# Pinning a tail into a cupin's greasy pocket

The target is a cupin from Pseudomonadota, part of a family named for its barrel-shaped fold. The site poses a mixed chemical problem. Its strands offer a greasy patch built from F41, M80, W131, F143 and L145. Around that patch run loops rich in proline (P35, P82, P87) and dotted with acids (D38, E85, D136, D167). A binder has to bury oily side chains in one place and satisfy charges a few residues away.

In this document, structures and binding effects alike are computed inferences, not observations.

Target sequence: MTVGLPPIQRVVTGHNANGRACFVSEDVAEPQLVPTGDANFLLLWTTATVPADNNDETDGRARDVGTTLKGGSAFRIVDMLPGGESPFHRTNSIDYGIVLDGEIELELEDGRRTTVRKHGVIIQRGTNHLWRNTTDKPCRIAFILIEAPAYRHNGLPLDEAKPEQVDSRYGEEPIK

The starting design is a 75-residue minibinder: three helices and a short C-terminal tail. Helix 1 runs past the acidic loops, helix 2 and the start of helix 3 sit near the prolines, and the tail (F72 to I75) reaches the greasy patch.

Starting design: MLTKKQKRAFKRIRKLFLRKIKSMAKFYKRLLKKKASKDALEEAKERLLRLIKLFKDFLKNPEKSKEYEKNFFYI

Co-folded model of the target and the binder:
Amino acid sequence: MTVGLPPIQRVVTGHNANGRACFVSEDVAEPQLVPTGDANFLLLWTTATVPADNNDETDGRARDVGTTLKGGSAFRIVDMLPGGESPFHRTNSIDYGIVLDGEIELELEDGRRTTVRKHGVIIQRGTNHLWRNTTDKPCRIAFILIEAPAYRHNGLPLDEAKPEQVDSRYGEEPIK
Amino acid sequence: MLTKKQKRAFKRIRKLFLRKIKSMAKFYKRLLKKKASKDALEEAKERLLRLIKLFKDFLKNPEKSKEYEKNFFYI
Repeated sequence: MTVGLPPIQRVVTGHNANGRACFVSEDVAEPQLVPTGDANFLLLWTTATVPADNNDETDGRARDVGTTLKGGSAFRIVDMLPGGESPFHRTNSIDYGIVLDGEIELELEDGRRTTVRKHGVIIQRGTNHLWRNTTDKPCRIAFILIEAPAYRHNGLPLDEAKPEQVDSRYGEEPIK
Repeated sequence: MLTKKQKRAFKRIRKLFLRKIKSMAKFYKRLLKKKASKDALEEAKERLLRLIKLFKDFLKNPEKSKEYEKNFFYI
């Protein structure tokens, strides 16, 4: 549970046996702490494909997924805790982020940074990046990641990359 | 006793833990310097101590090092 932020109401629609629009679930969920203590994560829904298939009867809340879902999409709430920081990394996705509360620093390459405030929107197009919460309060962000082919530089793909591959500061203090 | 693959995993995951611990310790020091509230300081300290406890558990289980990678967050 993230101190000072409410749990997440989740409403999922579908069709009943008569083909009529209905609510197939209405629940309340809480983002859960990652073991390293940087953030609380909540998976809201997934699709196995893009375009999504509304005839897919698999429960999109229950797929075992990494950051991205190959061929599909993943929708999450992330509460970035005070002092939390990801290392640099890159995913094969287009990412939509919406800051629901607090604020977050987004850092790209060569020291390029911006602060995204409450109600701010992020559109991340397969770029090497990190997130940093330098404040004393949590930042809540809704993230939708949709699998996308890697960006190509001079014909060569900038494929998914873990921190040890793209973070030259890996093992160093990211901020004083 | 450890395989080459297990030794490589141990080294890699240890590096992840050490970077995270350094980052959290620096954040705690920053809160001290700006005289953050008692609650903010205690929360940062508890998060750091939890991380150190997890690191100690990792060190006791070098053959299972790769399993600890799931504890690191990336988005």

Each candidate below swaps one or two residues in the best design so far.

## R30->F

R30 sits on helix 1 and makes no steady contact with the target. This candidate replaces its charge with an aromatic ring.

For the R30->F variant, the predicted strength of binding persists, and the best design so far keeps R30. F30 finds no steady contact either, so there was probably little to gain or lose.

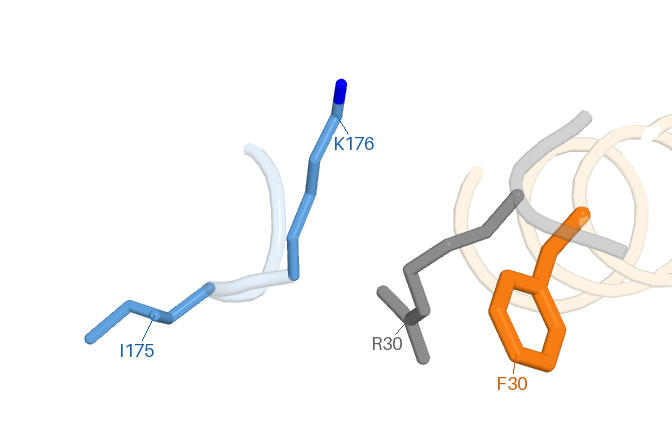
Close-up of R30->F near target residues I175 and K176, with the old side chain in gray, the new one in orange and the target in blue. Here and below, any dashes link polar atoms that lie close in one sampled model; the text goes by what most predictions agree on, which may be fewer bonds.

## F27->D with I75->W

F27, on helix 1, packs against the target's P82 and G83. I75, the last residue of the tail, packs on F41, F143 and L145, while its backbone hydrogen-bonds to H89, H129 and W131. One swap brings in an acid, the other a much larger ring.

If I had to sum up this pair's predicted binding in a word, it'd be worse, so neither swap is kept. D27 keeps only G83. W75 touches many residues, including M80 and W131, but loses F143 and L145, and its backbone now bonds to T67 instead. The whole binder shifts in the model. Tryptophan's bulk may be too much here, though the pair can't say which swap did the harm.

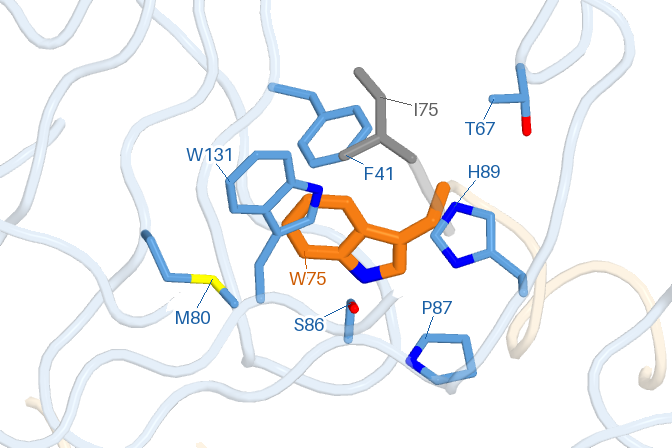
Close-up of I75->W with target residues F41, T67, M80, S86, P87, H89 and W131.

## R30->T

Back to R30, still without a steady partner on the target. This time the replacement is small and polar.

Per the model, R30->T probably does not alter affinity for the target, and R30 stays. T30 makes no steady contact, which fits a position that matters little to the interface.

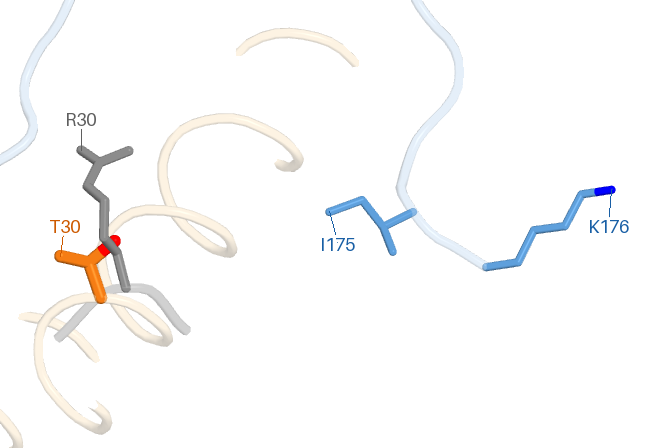
Close-up of R30->T near target residues I175 and K176.

## L16->K

L16, on helix 1, packs on the target's Y170. The swap trades an oily side chain for a positive one.

For the L16->K variant, the strength of binding is predicted to persist, and L16 remains. K16 packs on P163 and forms a salt bridge with D167, while E69 loses its salt bridge with K162 and N71 its backbone hydrogen bond to T36. The new charge pairing may simply be offset by those losses.

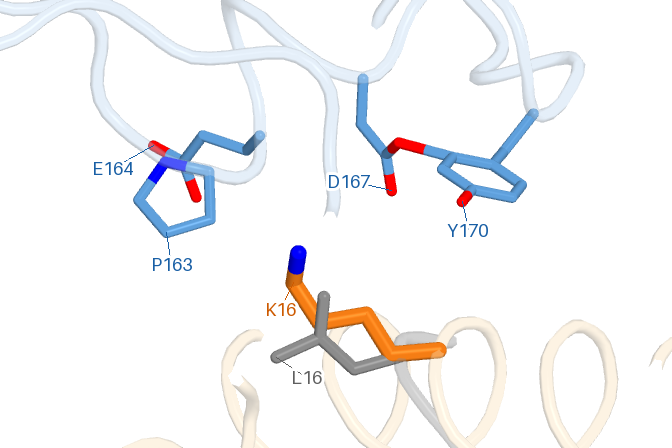
Close-up of L16->K with target residues P163, E164, D167 and Y170.

## K20->N with L31->K

K20, on helix 1, has a salt bridge with the target's D38 and a side-chain hydrogen bond to the backbone of E85. L31, further along the same helix, only grazes D136. The first swap removes a positive charge and the second adds one.

If I had to sum up this pair in a word, it'd be worse, as the model predicts it, and both original residues stay. K31 does gain a salt bridge with D136, but N20 is left with only faint contact to T36, D38 and E85. Losing the charge opposite D38 is a plausible cause, though the two swaps were not separated.

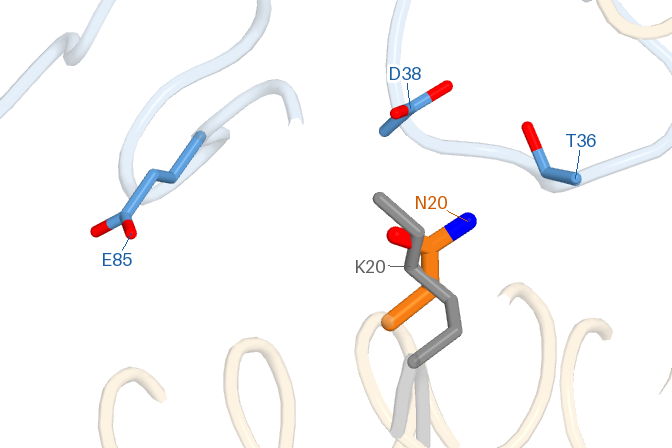
Close-up of K20->N with target residues T36, D38 and E85.

## R50->F with F73->L

R50, on helix 2, lies lightly against L33 and P35. F73, in the tail, packs on V34, D38, F41, M80 and S86. Here one position gains a ring and the other loses one.

Per the model, this pair probably does not alter affinity for the target, and the best design so far is unchanged. F50 still only grazes P35. L73 keeps all of F73's partners and adds A39, so an oily side chain without a ring seems able to fill this spot.

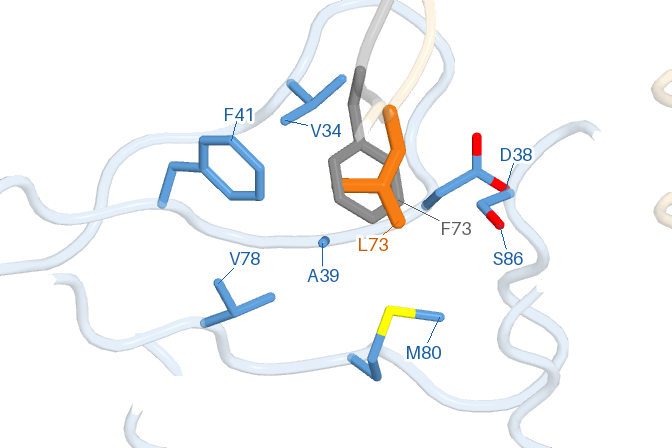
Close-up of F73->L with target residues V34, D38, A39, F41, V78, M80 and S86.

## L31->R with E43->Y

L31 still only grazes the target's D136. E43, on helix 2, has no steady contact. This candidate puts a positive charge at the first position and an aromatic ring at the second.

For the L31->R, E43->Y variant, the strength of binding is predicted to grow, and both swaps are carried forward. R31 forms a salt bridge with D136 and a side-chain hydrogen bond to the backbone of T134, while Y43 packs on P82. A positive charge facing an acid and a ring against a proline are both sensible matches, but the credit can't be divided between them.

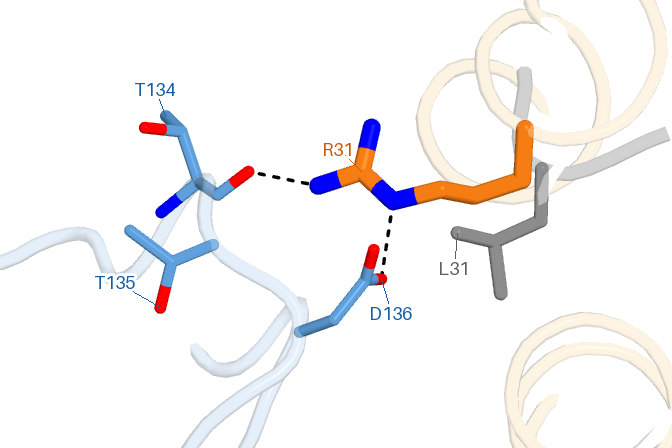
Close-up of L31->R with target residues T134, T135 and D136.

## L51->Q with I75->F

L51, on helix 2, packs on T36. I75 packs on F143 and L145, with its backbone bonded to H89, H129 and W131. One swap makes an oily residue polar; the other puts a ring at the tip of the tail.

If I had to sum up this pair's predicted binding, it'd be far worse, and neither swap is kept. Q51 barely meets T36. F75 keeps the backbone bonds but loses L145, and L54 and N71 lose contacts with T36. Either the polar side chain or the bulkier ring could be to blame.

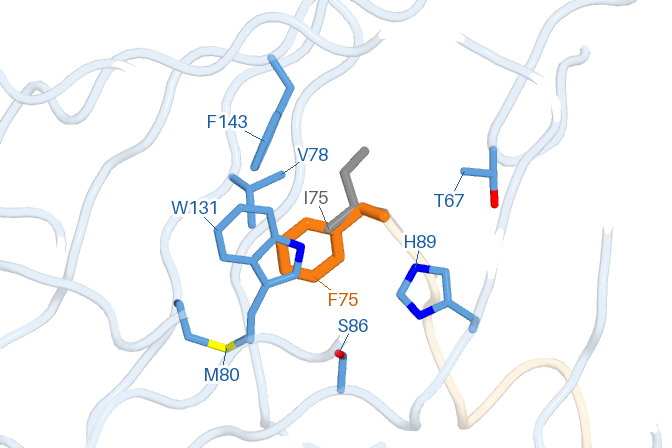
Close-up of I75->F, made alongside L51->Q, with target residues T67, V78, M80, S86, H89, W131 and F143.

## L54->S

L54, near the end of helix 2, packs on P35 and T36. Serine is smaller and polar.

Per the model, L54->S probably does not alter affinity for the target, so L54 stays. S54 has no steady contact, and L51 also loses T36, while I75 picks up W131. The contacts don't clearly explain why so little changes.

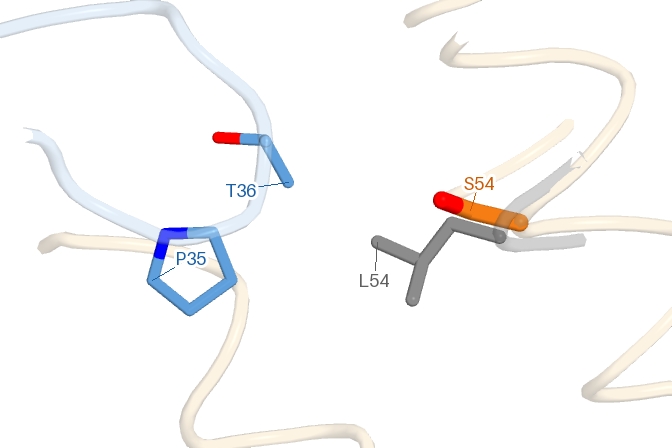
Close-up of L54->S with target residues P35 and T36.

## L54->K with F72->N

The same L54 now becomes a lysine, and F72, in the tail and packed on T36, becomes an asparagine.

For this variant, the strength of binding is predicted to shrink by a wide margin, and both originals stay. K54 moves to L33 and N72 hydrogen-bonds to T36, but the binder shifts and R47 loses its salt bridge with D38. Two oily side chains have turned polar at once, a likely cost, though which one matters more is unresolved.

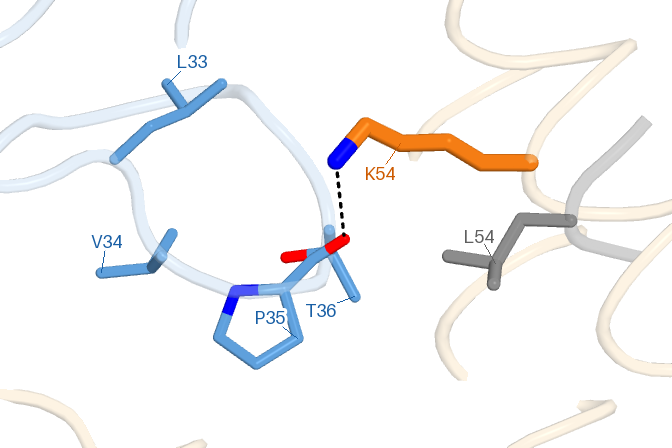
Close-up of L54->K with target residues L33, V34, P35 and T36.

## Y43->R with Y74->M

Y43, one of the swaps carried forward, packs on P82. Y74, in the tail, packs on P87, H89 and P163, with a backbone hydrogen bond to T67. Both tyrosines are replaced here.

If I had to sum up this pair in a word, it'd be worse, again as a prediction, and both tyrosines stay. M74 keeps its partners and adds a backbone bond to H89. R43 leaves P82 for V3, and S23, F27 and R31 each lose a contact. The loss of the ring at P82 is one possible reason, but the pair leaves it unproven.

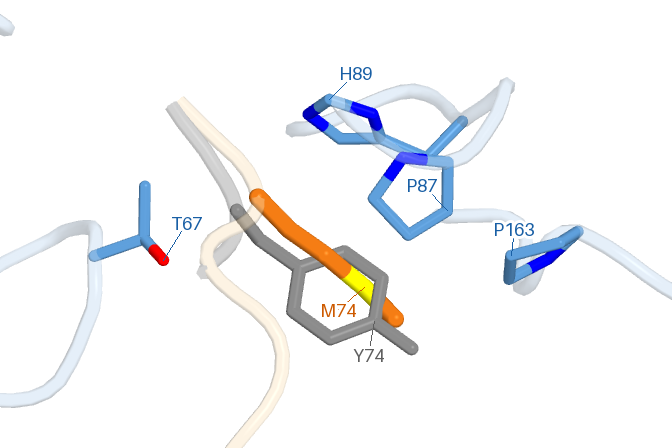
Close-up of Y74->M with target residues T67, P87, H89 and P163.

## N71->S

N71, at the end of helix 3, packs on P35 and shares backbone hydrogen bonds with T36. Serine is smaller but still polar.

Per the model, N71->S probably boosts affinity for the target, and S71 is carried forward. Its own contacts are the same as before. Elsewhere, R31 gains a hydrogen bond to the backbone of T135 and I75 packs on W131, but the contacts don't show why serine should cause this.

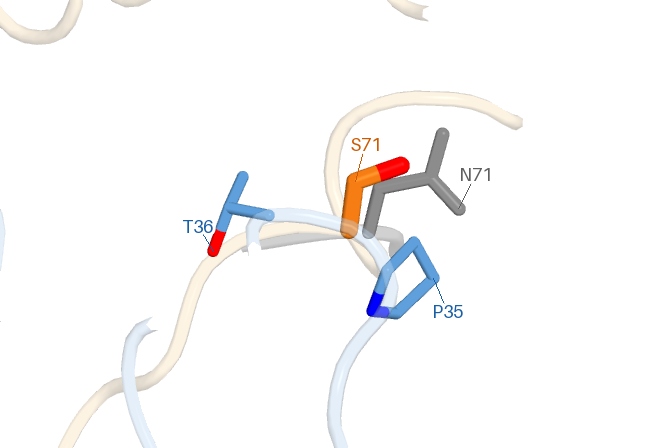
Close-up of N71->S with target residues P35 and T36.

## I75->F alone

I75 now packs on W131, F143 and L145, with its backbone bonded to H89, H129 and W131. Phenylalanine returns here without a companion swap.

For the I75->F variant, the strength of binding is predicted to shrink, and I75 stays. F75 reaches F41, R76 and V78 but gives up L145 and every contact with W131, including the backbone bond. The ring's greater size probably suits this pocket less well.

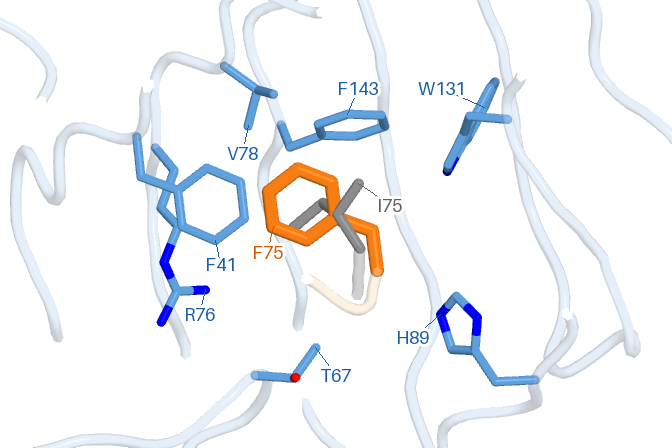
Close-up of I75->F as a single swap, with target residues F41, T67, R76, V78, H89, W131 and F143.

## Y74->F

Y74 packs on P87 and H89, and its backbone bonds to T67. This swap removes only the hydroxyl.

If I had to sum up Y74->F in a word, it'd be neutral, by the model's estimate, and Y74 stays. F74 keeps all those contacts and adds V166, which suggests that the hydroxyl contributes little.

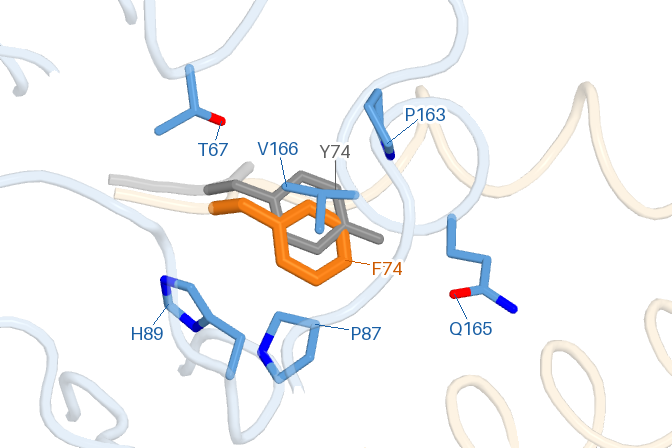
Close-up of Y74->F with target residues T67, P87, H89, P163, Q165 and V166.

## D39->E

D39, at the start of helix 2, has no steady contact. Glutamate keeps the charge and lengthens the side chain.

Per the model, D39->E probably does not alter affinity for the target, so D39 stays. E39 only brushes M1, too little to expect much from.

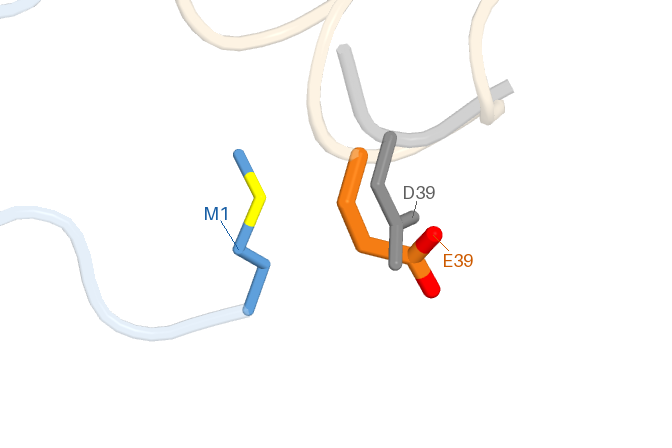
Close-up of D39->E with target residue M1.

## D39->E with F73->V

The same D39 swap now comes with a change at F73, which packs on D38, A39, F41, M80, E85 and S86. Valine is oily but much smaller.

For this variant, the strength of binding is predicted to persist, and both originals stay. E39 packs on M1. V73 keeps D38, F41 and S86 but loses the rest, and I75 loses W131. An oily side chain of reduced size still seems tolerable here.

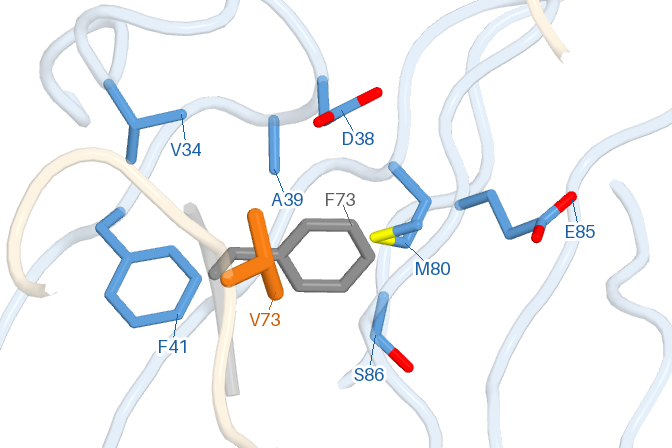
Close-up of F73->V with target residues V34, D38, A39, F41, M80, E85 and S86.

## R50->Y with E69->Y

R50 grazes L33, P35 and G37. E69, on helix 3, sits close to the target's E164, acid beside acid. Both become tyrosine.

If I had to sum up this pair in a word, it'd be better, as predicted, and both swaps are carried forward. Y50's side chain hydrogen-bonds to the backbone of P35, and Y69 packs on P163 and V166. K5 and R8 gain contacts with D167, while R12 loses its salt bridge with E164. Relieving the repulsion at E164 may help, but the pair shares the credit.

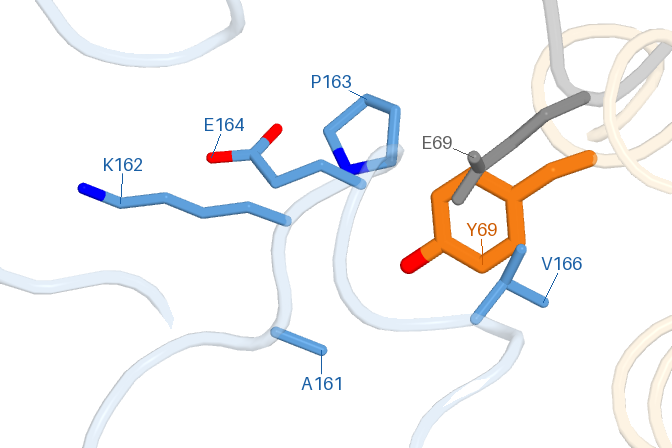
Close-up of E69->Y with target residues A161, K162, P163, E164 and V166.

## The best design overall

The last candidate is the overall best, and its predicted binding is far better than the starting design's. It carries five swaps: L31->R, E43->Y, R50->Y, E69->Y and N71->S.

Final design: MLTKKQKRAFKRIRKLFLRKIKSMAKFYKRRLKKKASKDALEYAKERLLYLIKLFKDFLKNPEKSKEYYKSFFYI

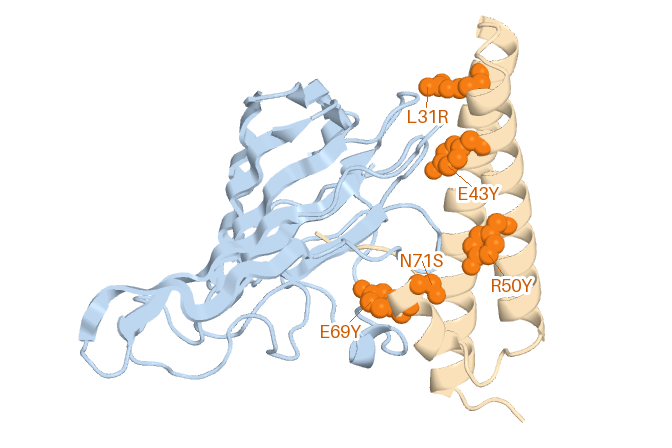
The whole final complex, with the target in pale blue, the binder in pale orange and the side chains that differ from the start as orange spheres.

## What this target wants from a binder

The predictions favor a tail that ends in a compact, oily residue. At position 75, isoleucine packs among F41, W131, F143 and L145; phenylalanine alone is predicted to be worse, and tryptophan fared badly in a pair. Position 73 needs something oily but looks forgiving about size, since leucine and valine both held level in pairs. At 74, an aromatic ring serves with or without its hydroxyl.

Along helix 1, positive charges suit the acids: K20 faces D38, and R31 faces D136. Both lessons rest on paired swaps, so they are leanings rather than proofs. Tyrosines at 43, 50 and 69 fit the proline-rich surface around P82, P35 and P163, with the same caution. Serine at 71 is favored on its own evidence, though the reason stays unclear.

What to avoid is bulk at 75 and, more tentatively, polar swaps at 51 and 72 beside T36. Position 54 tolerates serine, while lysine there was tried only in a pair that did far worse. Positions 30 and 39 look like poor places to seek gains, as the swaps tried there changed little.